Researcher: The target is an anti-sigma factor antagonist from Bacillota, possibly a single domain of it: MKITYIKKDKQLIFEIEEDIDECCVQKIRRRIDNEIQRYMPKEVIFDFSNVSFMDSAGIGLIIGRYKLINMIGGELKIANVNTQIQKIFEMSGLLRLIPVEQKNKKEVQYD

The starting binder is a nanobody: QWQLVESGGGLVQAGGSLRLSCTASGRTYSVILAGWYRQTAGNEREWVAFIMPTGRIKYADSVKGRFTISRDNAKNTVYLQMNSLKPEDTAVYYCARLAGRPFSLDLIDYWGQGTPVTVSS

The two are predicted to dock like this:
């Protein structure tokens, strides 16, 4: 998981680099919470560019972090989901709470 | 059932002090964040102060240097000491906690019923 903080915009970006299941969530949850509490950001982005699949553990992670970020006065956004992940968000009802965008925030030109 | 009960509000003259208390009853799992919010008539609820499990504290700019958040874990209580009160501090004050259940990644927000604070000129 790659973490970028943009101080000018108080923006914290989590680039998730693997599929999101219970094993992944157990590895990253505490780090995500620590960085949010450290920076107290106005905006948090979960970047799904490298995420092909997510299960119910991933839904729980996102809902929990949405609540945390909102309580500190920030906003959570999700970026660059694929078609399968978009369907998962639609079926789970997350789209009513959390904006999902396809942003060219930093064009990944090479892999 | 987990409940938050605020106390300590009331009427006070400008420049005065109040101490708000928020006691939780019931079972508490993992508290991620505890804090105070306030709401004036016709406005959205705004955060005032937070305390985190690590001991990290944050205050809204409008209350820095005047308000102090603290907690007593033995009493399951969070306090807000409000000094040098101004008429602009008049609001209903709510305590809140964000907590996790065991073996769950979801978080639950808990809110008190609110305690009115009136600061007269």
């Amino acid at each position: 998981m790659k973490i970028t903080y943009i101080k000018k915009d108080k923006q914290l970006i989590f680039e998730i680099e693997e599929d999101i299941d219970e094993c992944c969530v157990q590895k990253i949850r505490r780090r995500i919470d620590n960085e949010i509490q450290r920076y107290m950001p106005k905006e948090v982005i979960f970047d799904f560019s490298n995420v092909s699949f997510m299960d119910s553990a991933g839904i729980g992670l996102i809902i929990g972090r949405y609540k945390l970020i909102n309580m500190i006065g920030g906003e959570l956004k999700i970026a660059n989901v694929n078609t399968q992940i978009q369907k998962i968000f639609e079926m789970s009802g997350l789209l009513r709470l959390i904006p999902v965008e396809q942003k060219n925030k930093k064009e990944v030109q090479y892999d | 059932q987990w409940q938050l009960v605020e106390s300590g509000g009331g009427l006070v003259q400008a420049g005065g002090s109040l101490r708000l208390s928020c006691t939780a009853s019931g079972r508490t799992y993992s508290v991620i964040l505890a804090g105070w919010y306030r709401q004036t008539a016709g406005n959205e609820r705004e955060w005032v102060a937070f305390i985190m499990p690590t001991g990290r504290i944050k205050y809204a700019d409008s209350v820095k240097g005047r308000f102090t958040i603290s907690r007593d874990n033995a009493k399951n209580t969070v306090y807000l000491q409000m000094n040098s009160l101004k008429p602009e501090d008049t609001a209903v004050y709510y305590c809140a906690r964000l907590a996790g259940r065991p073996f769950s990644l979801d978080l639950i927000d808990y809110w008190g019923q609110g305690t009115p604070v009136t600061v007269s000129s």

Where do they meet?

Modeller: On a mostly helical surface of the target. The binder's CDR2 loop lies against target Gln37, Arg38, Met40, Met71 and Ile72, and its framework Tyr37 also meets Met71. CDR3 runs along the target from Ala57 to Met71 and reaches Val25 and Arg29. Numbering is sequential along each chain, with no antibody scheme. All structures and outcomes here are computed, and none is measured in a laboratory.

Researcher: What does M52F do in CDR2?

Modeller: It comes out ahead in the prediction and becomes the working design. Phe52 rests against target Gln37 and Met40, as the methionine does. Binder Trp47 gains contacts with target Met40 and Ile72, while binder Arg56 loses its hydrogen bonds to the target backbone. The rigid ring may favor closer packing around Met40.

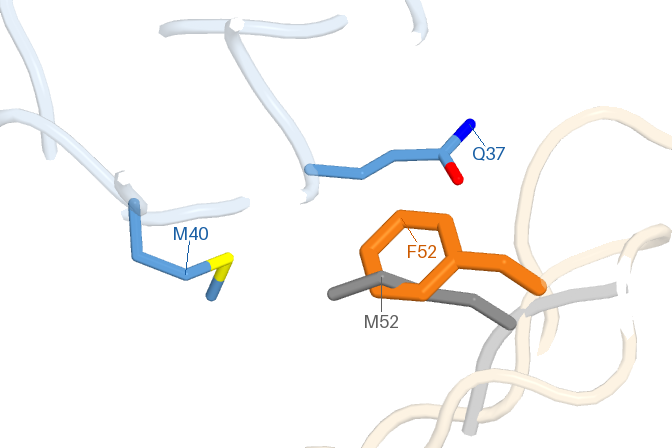
M52F beside target Gln37 and Met40, with the old side chain gray, the new one orange and target residues blue. Dashes in these pictures mark polar contacts in a single prediction; only those that persist from model to model count as bonds in the text.

Researcher: And K58N, in the same loop?

Modeller: That is computed to be unfavorable, so lysine stays. Asn58 still touches target Met40, but binder Trp47 loses that residue and binder Arg56 leaves target Arg38. A shorter, uncharged side chain seems to support this patch less well.

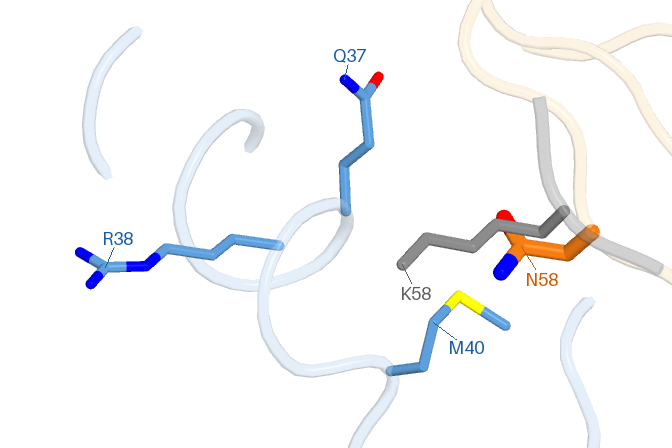
K58N with target Gln37, Arg38 and Met40.

Researcher: What about F50E in CDR2 together with L107V in CDR3?

Modeller: The pair is predicted to be severely damaging and is dropped. In the working design, Phe50 lies against target Met40 and Ile72, while Leu107 covers target Gly64 and hydrogen-bonds through its backbone to Lys67. The variant cannot be placed reliably, so its contacts are unknown. A charge in a hydrophobic patch is a plausible cause, but the valine could contribute too.

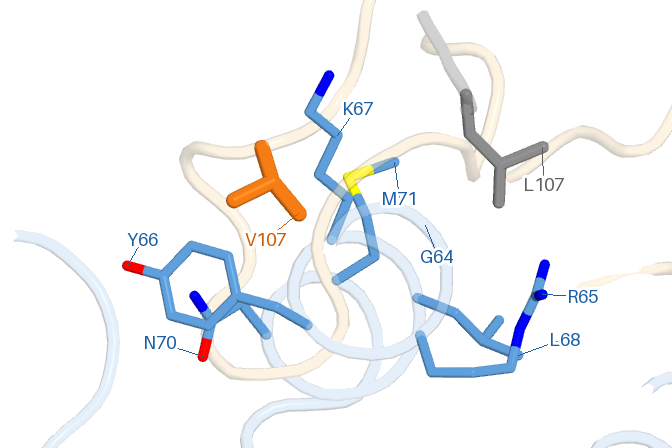
L107V overlaid on the working design's pose, near target Gly64, Lys67 and Leu68.

Researcher: How does L105V fare in CDR3?

Modeller: This variant is expected to be a weaker binder, and leucine is kept. Leu105 reaches target Val25, Ala57 and Gly60, whereas Val105 touches only Gly60. Valine is shorter and branches nearer the backbone, which probably fits this spot less well.

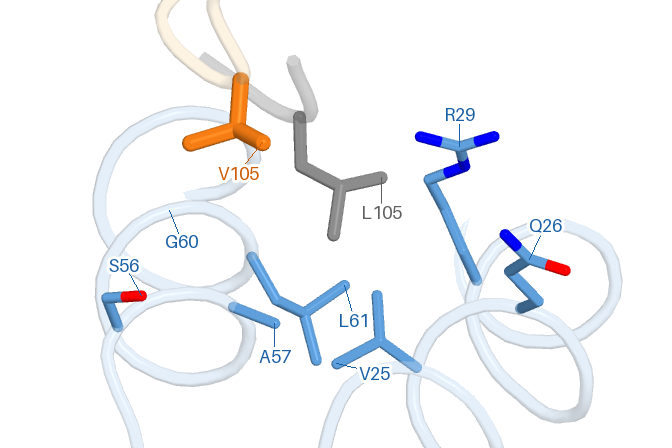
L105V among target residues including Val25, Ala57 and Gly60.

Researcher: Suppose CDR2 takes both P53S and K58R.

Modeller: Together they are predicted to be advantageous, and both join the working design. Neither proline nor serine at 53 holds a consistent target contact. Arg58 keeps the contact with target Met40 and adds a hydrogen bond to the Gln37 backbone. Binder Arg56 also gains hydrogen bonds to target Asn34, and the binder's Leu105 backbone gains one to target Arg65. Arginine's long reach and hydrogen-bond donors may help, though the edits cannot be credited separately.

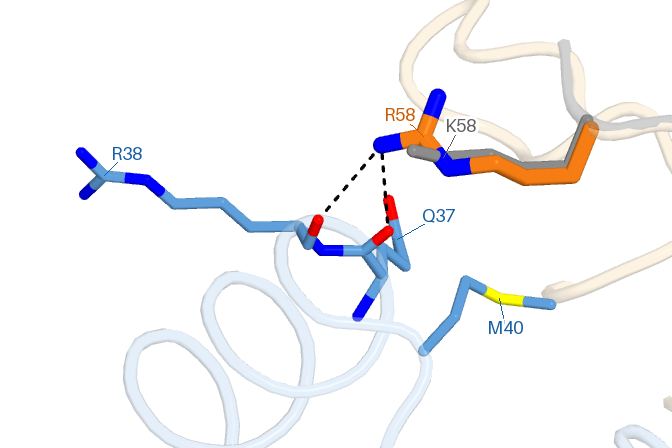
K58R with target Gln37, Arg38 and Met40.

Researcher: What happens with D106N in CDR3?

Modeller: It is predicted to be tolerated, with no real change, so Asp106 remains. The amide turns a salt bridge with target Lys67 into a hydrogen bond and still touches Ile63, while a backbone hydrogen bond to Gly60 disappears. The remaining contacts apparently suffice in this design.

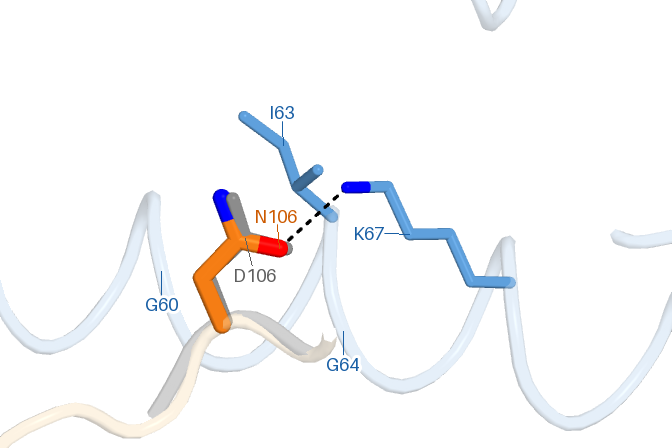
D106N with target Gly60, Ile63, Gly64 and Lys67.

Researcher: And F50R?

Modeller: It comes out far behind in the prediction and is set aside. No dependable binding arrangement emerges. This edit stands alone, so the loss traces to position 50, probably because charged arginine is a poor substitute for a ring against nonpolar target Met40 and Ile72.

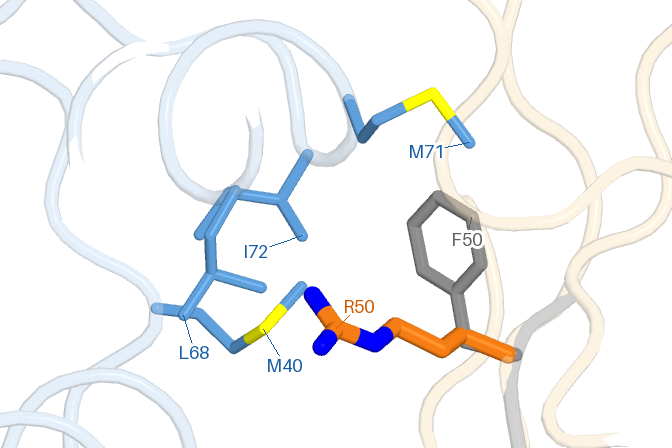
F50R overlaid on the working design's pose, with target Met40, Leu68, Met71 and Ile72.

Researcher: What of R56L combined with L105K?

Modeller: The combination is computed to be unfavorable, and neither edit is kept. Leu56 still touches target Gln37 but lacks arginine's hydrogen bonds to Asn34 and its contact with Arg38. Lys105 forms a salt bridge with target Glu22, giving up Val25, Arg29, Leu61 and the backbone bond to Arg65. Binder Asp106 also loses target Ile63 and Lys67, and binder Trp111 loses target Met71. The new charge pair seems too little compensation, although each edit's share is unclear.

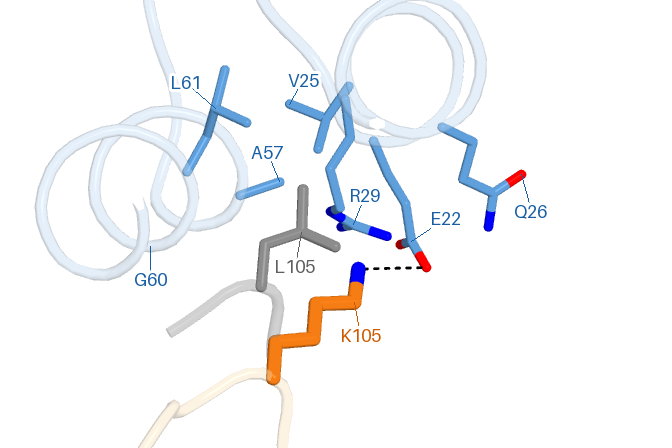
L105K with target residues including Glu22, Val25, Arg29 and Leu61.

Researcher: How does L107N compare?

Modeller: A weaker binder is expected, so Leu107 stays. Asparagine preserves both the contact with target Gly64 and the backbone bond to Lys67. The losses lie elsewhere: binder Leu105, Asp106 and Trp111 part from target Arg65, Ile63 and Met71, respectively. Glycine leaves room on a helix surface, and leucine may fill it in a way that steadies the loop.

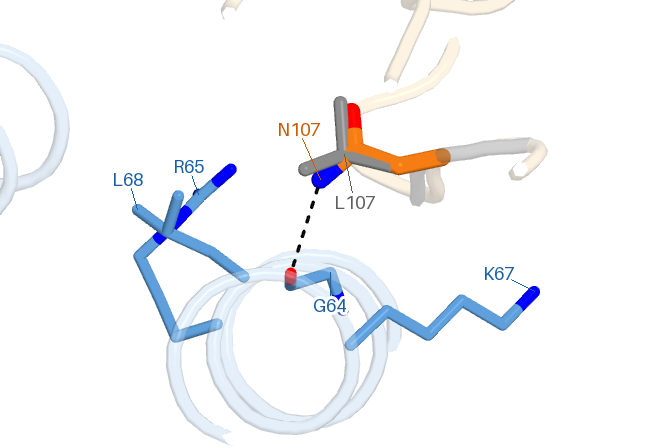
L107N with target Gly64, Arg65, Lys67 and Leu68.

Researcher: What does F103G do in CDR3?

Modeller: It comes out level in the prediction, and the working design is unchanged. Neither residue has a lasting contact with the target, which may be why losing a whole ring matters so little.

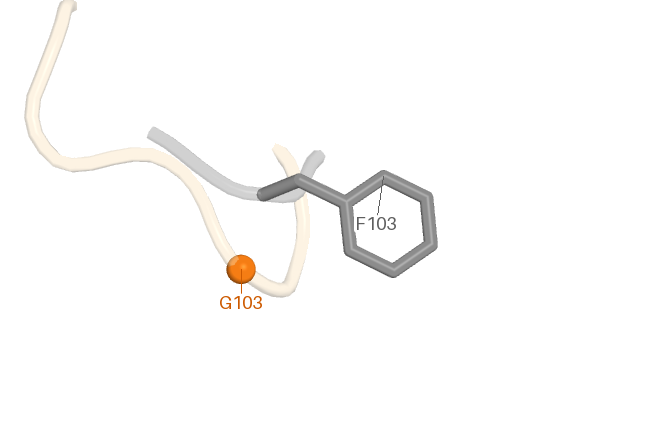
F103G, with no target residue near enough to draw.

Researcher: And D109P, further along that loop?

Modeller: This edit is computed to be favorable and is carried forward. Asp109 only grazes target Met71, and Pro109 only grazes Lys67 and Met71, so contacts do not explain the gain. Proline restricts the backbone and might hold CDR3 in a suitable shape.

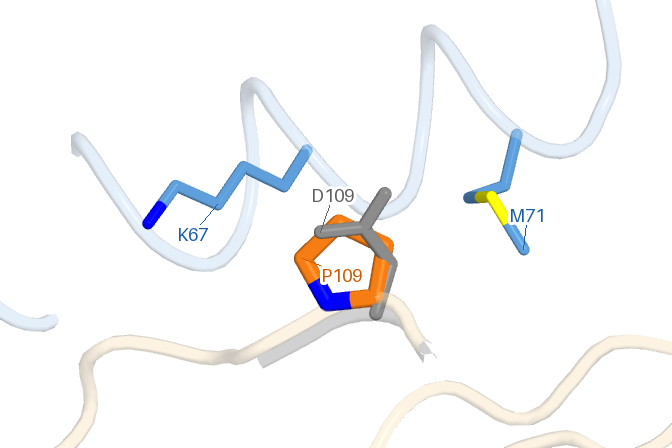
D109P with target Lys67 and Met71.

Researcher: What about L98Y, near the start of CDR3?

Modeller: The variant is expected to be a much weaker binder and is discarded. Leu98 sits against target Lys67, Leu68 and Met71, while Tyr98 retains only Met71. Binder Leu105 and Leu107 pick up some packing, but Asp106 loses target Gly60 and Ile63, and binder Arg56 loses a hydrogen bond to target Asn34. The larger ring probably fits poorly and shifts the loop.

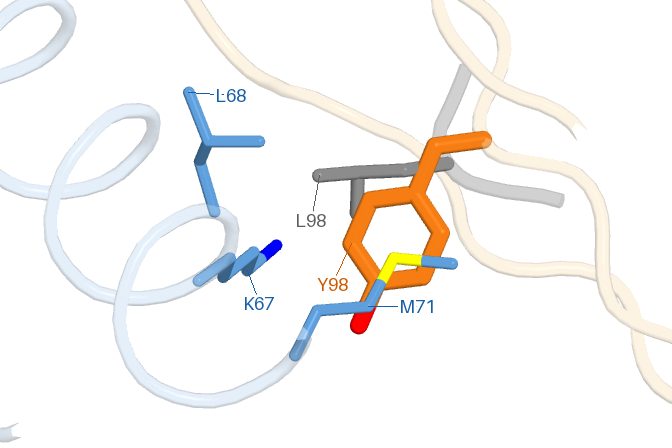
L98Y with target Lys67, Leu68 and Met71.

Researcher: How does T54D fare in CDR2?

Modeller: It is computed to be about neutral, so threonine stays. Thr54 hydrogen-bonds to target Gln37, which Asp54 merely brushes. That bond appears to contribute little.

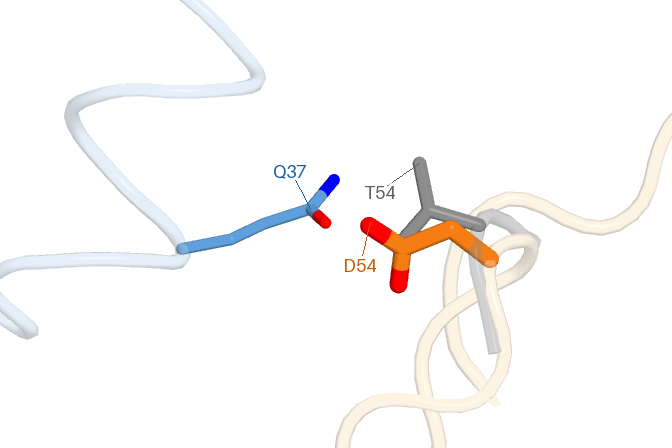
T54D beside target Gln37.

Researcher: And A96V, at the base of CDR3?

Modeller: It is predicted to be tolerated, without a gain, and is not adopted. Valine makes fuller contact with target Met71 than alanine does, and binder Leu33 joins it there, but binder Phe50 loses target Met40. These changes may cancel.

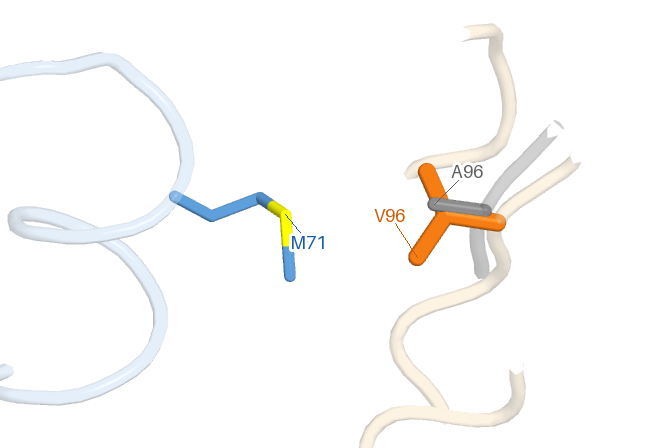
A96V beside target Met71.

Researcher: What does G100S do in that loop?

Modeller: The prediction is essentially unchanged, and Gly100 remains. Neither glycine nor serine engages the target steadily, so there seems to be room for a small side chain but little for it to do.

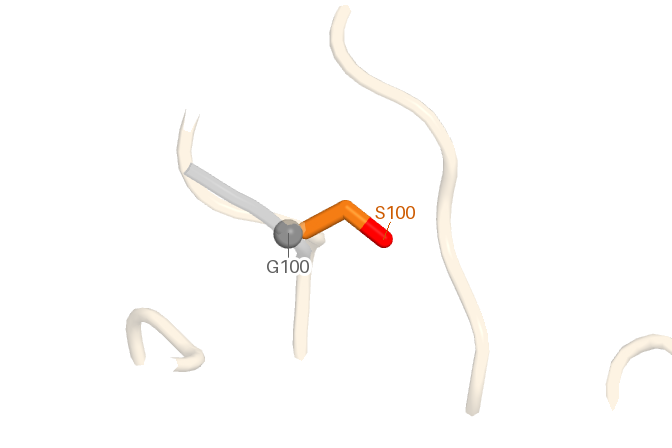
G100S, with no target residue close enough to show.

Researcher: How does L105V fare on the present working design?

Modeller: It comes out behind in the prediction again, so leucine stays. This time valine keeps leucine's contacts with target Val25, Arg29, Leu61 and Arg65, and adds Gly60. However, binder Asp106 loses its backbone bond to target Gly60 and its contact with Ile63. Leucine's shape may therefore matter for seating its neighbor as well as for reach.

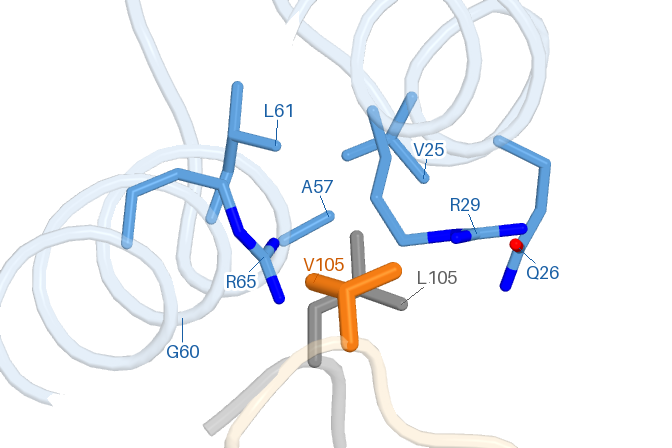
L105V with target residues including Val25, Arg29, Gly60, Leu61 and Arg65.

Researcher: And D106N on this design?

Modeller: Here it is predicted to be damaging, and aspartate is retained. As before, the salt bridge to target Lys67 becomes a hydrogen bond, the Gly60 bond goes and Ile63 stays in contact. Binder Leu105 also gains target Ala57. The working design now has Pro109, which might leave the loop less able to adjust, but the contacts do not explain the different outcome.

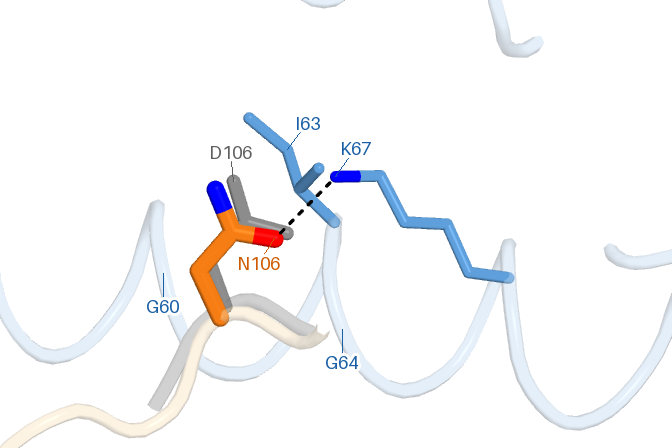
D106N with target Gly60, Ile63, Gly64 and Lys67.

Researcher: What about R56F?

Modeller: That is computed to be unfavorable, so Arg56 stays. Phenylalanine keeps contact with target Gln37 but loses Arg38, and its ring cannot supply arginine's hydrogen bonds to the side chain and backbone of Asn34. This polar patch appears to prefer a hydrogen-bond donor.

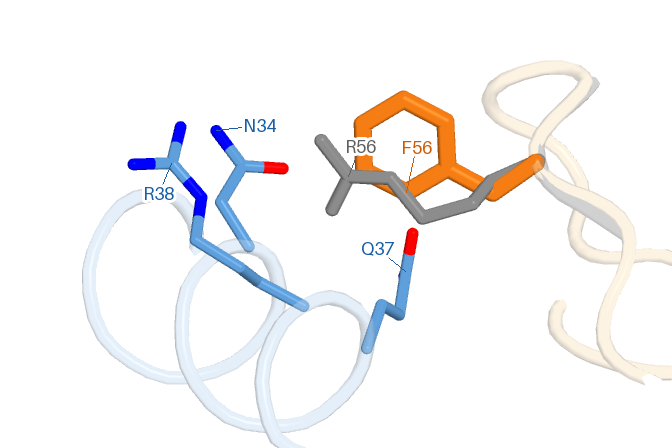
R56F with target Asn34, Gln37 and Arg38.

Researcher: And F50P?

Modeller: A far weaker binder is expected, and Phe50 is kept. The variant has no trustworthy placement on the target. Proline removes the ring that covers target Met40 and Ile72, and it may also distort the binder's strand.

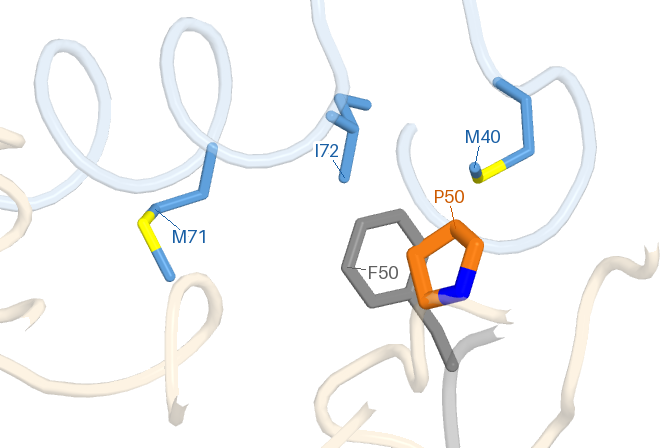
F50P overlaid on the working design's pose, with target Met40, Met71 and Ile72.

Researcher: Which design is best overall?

Modeller: The one carrying M52F, P53S, K58R and D109P. It comes out far ahead of the start in the prediction, with a confidently modelled interface. Its sequence is: QWQLVESGGGLVQAGGSLRLSCTASGRTYSVILAGWYRQTAGNEREWVAFIFSTGRIRYADSVKGRFTISRDNAKNTVYLQMNSLKPEDTAVYYCARLAGRPFSLDLIPYWGQGTPVTVSS

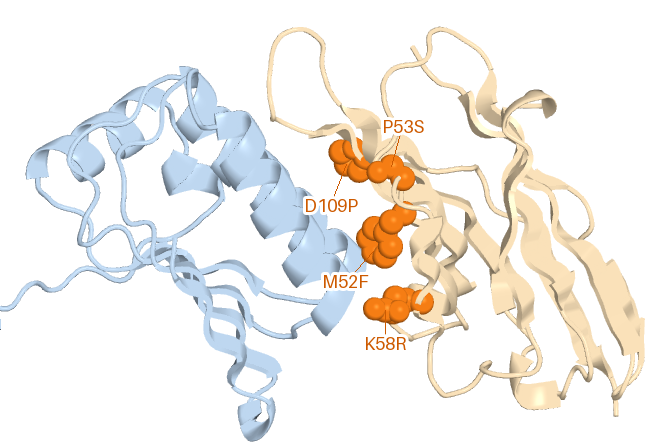
The whole final complex, with the target pale blue, the binder pale orange and side chains that differ from the start as orange spheres.

Researcher: What does this target want from a binder?

Modeller: The predictions favor hydrophobic cover over target Met40, Met71 and Ile72. Binder Phe50 and Phe52 supply aromatic rings there, alongside framework Tyr37, Trp47 and Trp111, which no variant tests. Beside that patch, they favor long hydrogen-bond donors for target Asn34, Gln37 and Arg38: arginine at binder 56, and probably at 58, whose benefit is seen only together with Ser53.

In CDR3, they favor leucines at 98, 105 and 107 against the target's helices, aspartate at 106 opposite target Lys67, and proline at 109. Binder positions 54, 96, 100 and 103 each accept the substitution tried, without gain.

The predictions argue most strongly against charge or proline at binder 50 and a bulky tyrosine at 98. They also disfavor valine at 105, hydrophobic replacements at 56, asparagine at 58 or 107 and, with Pro109 present, removing the charge at 106.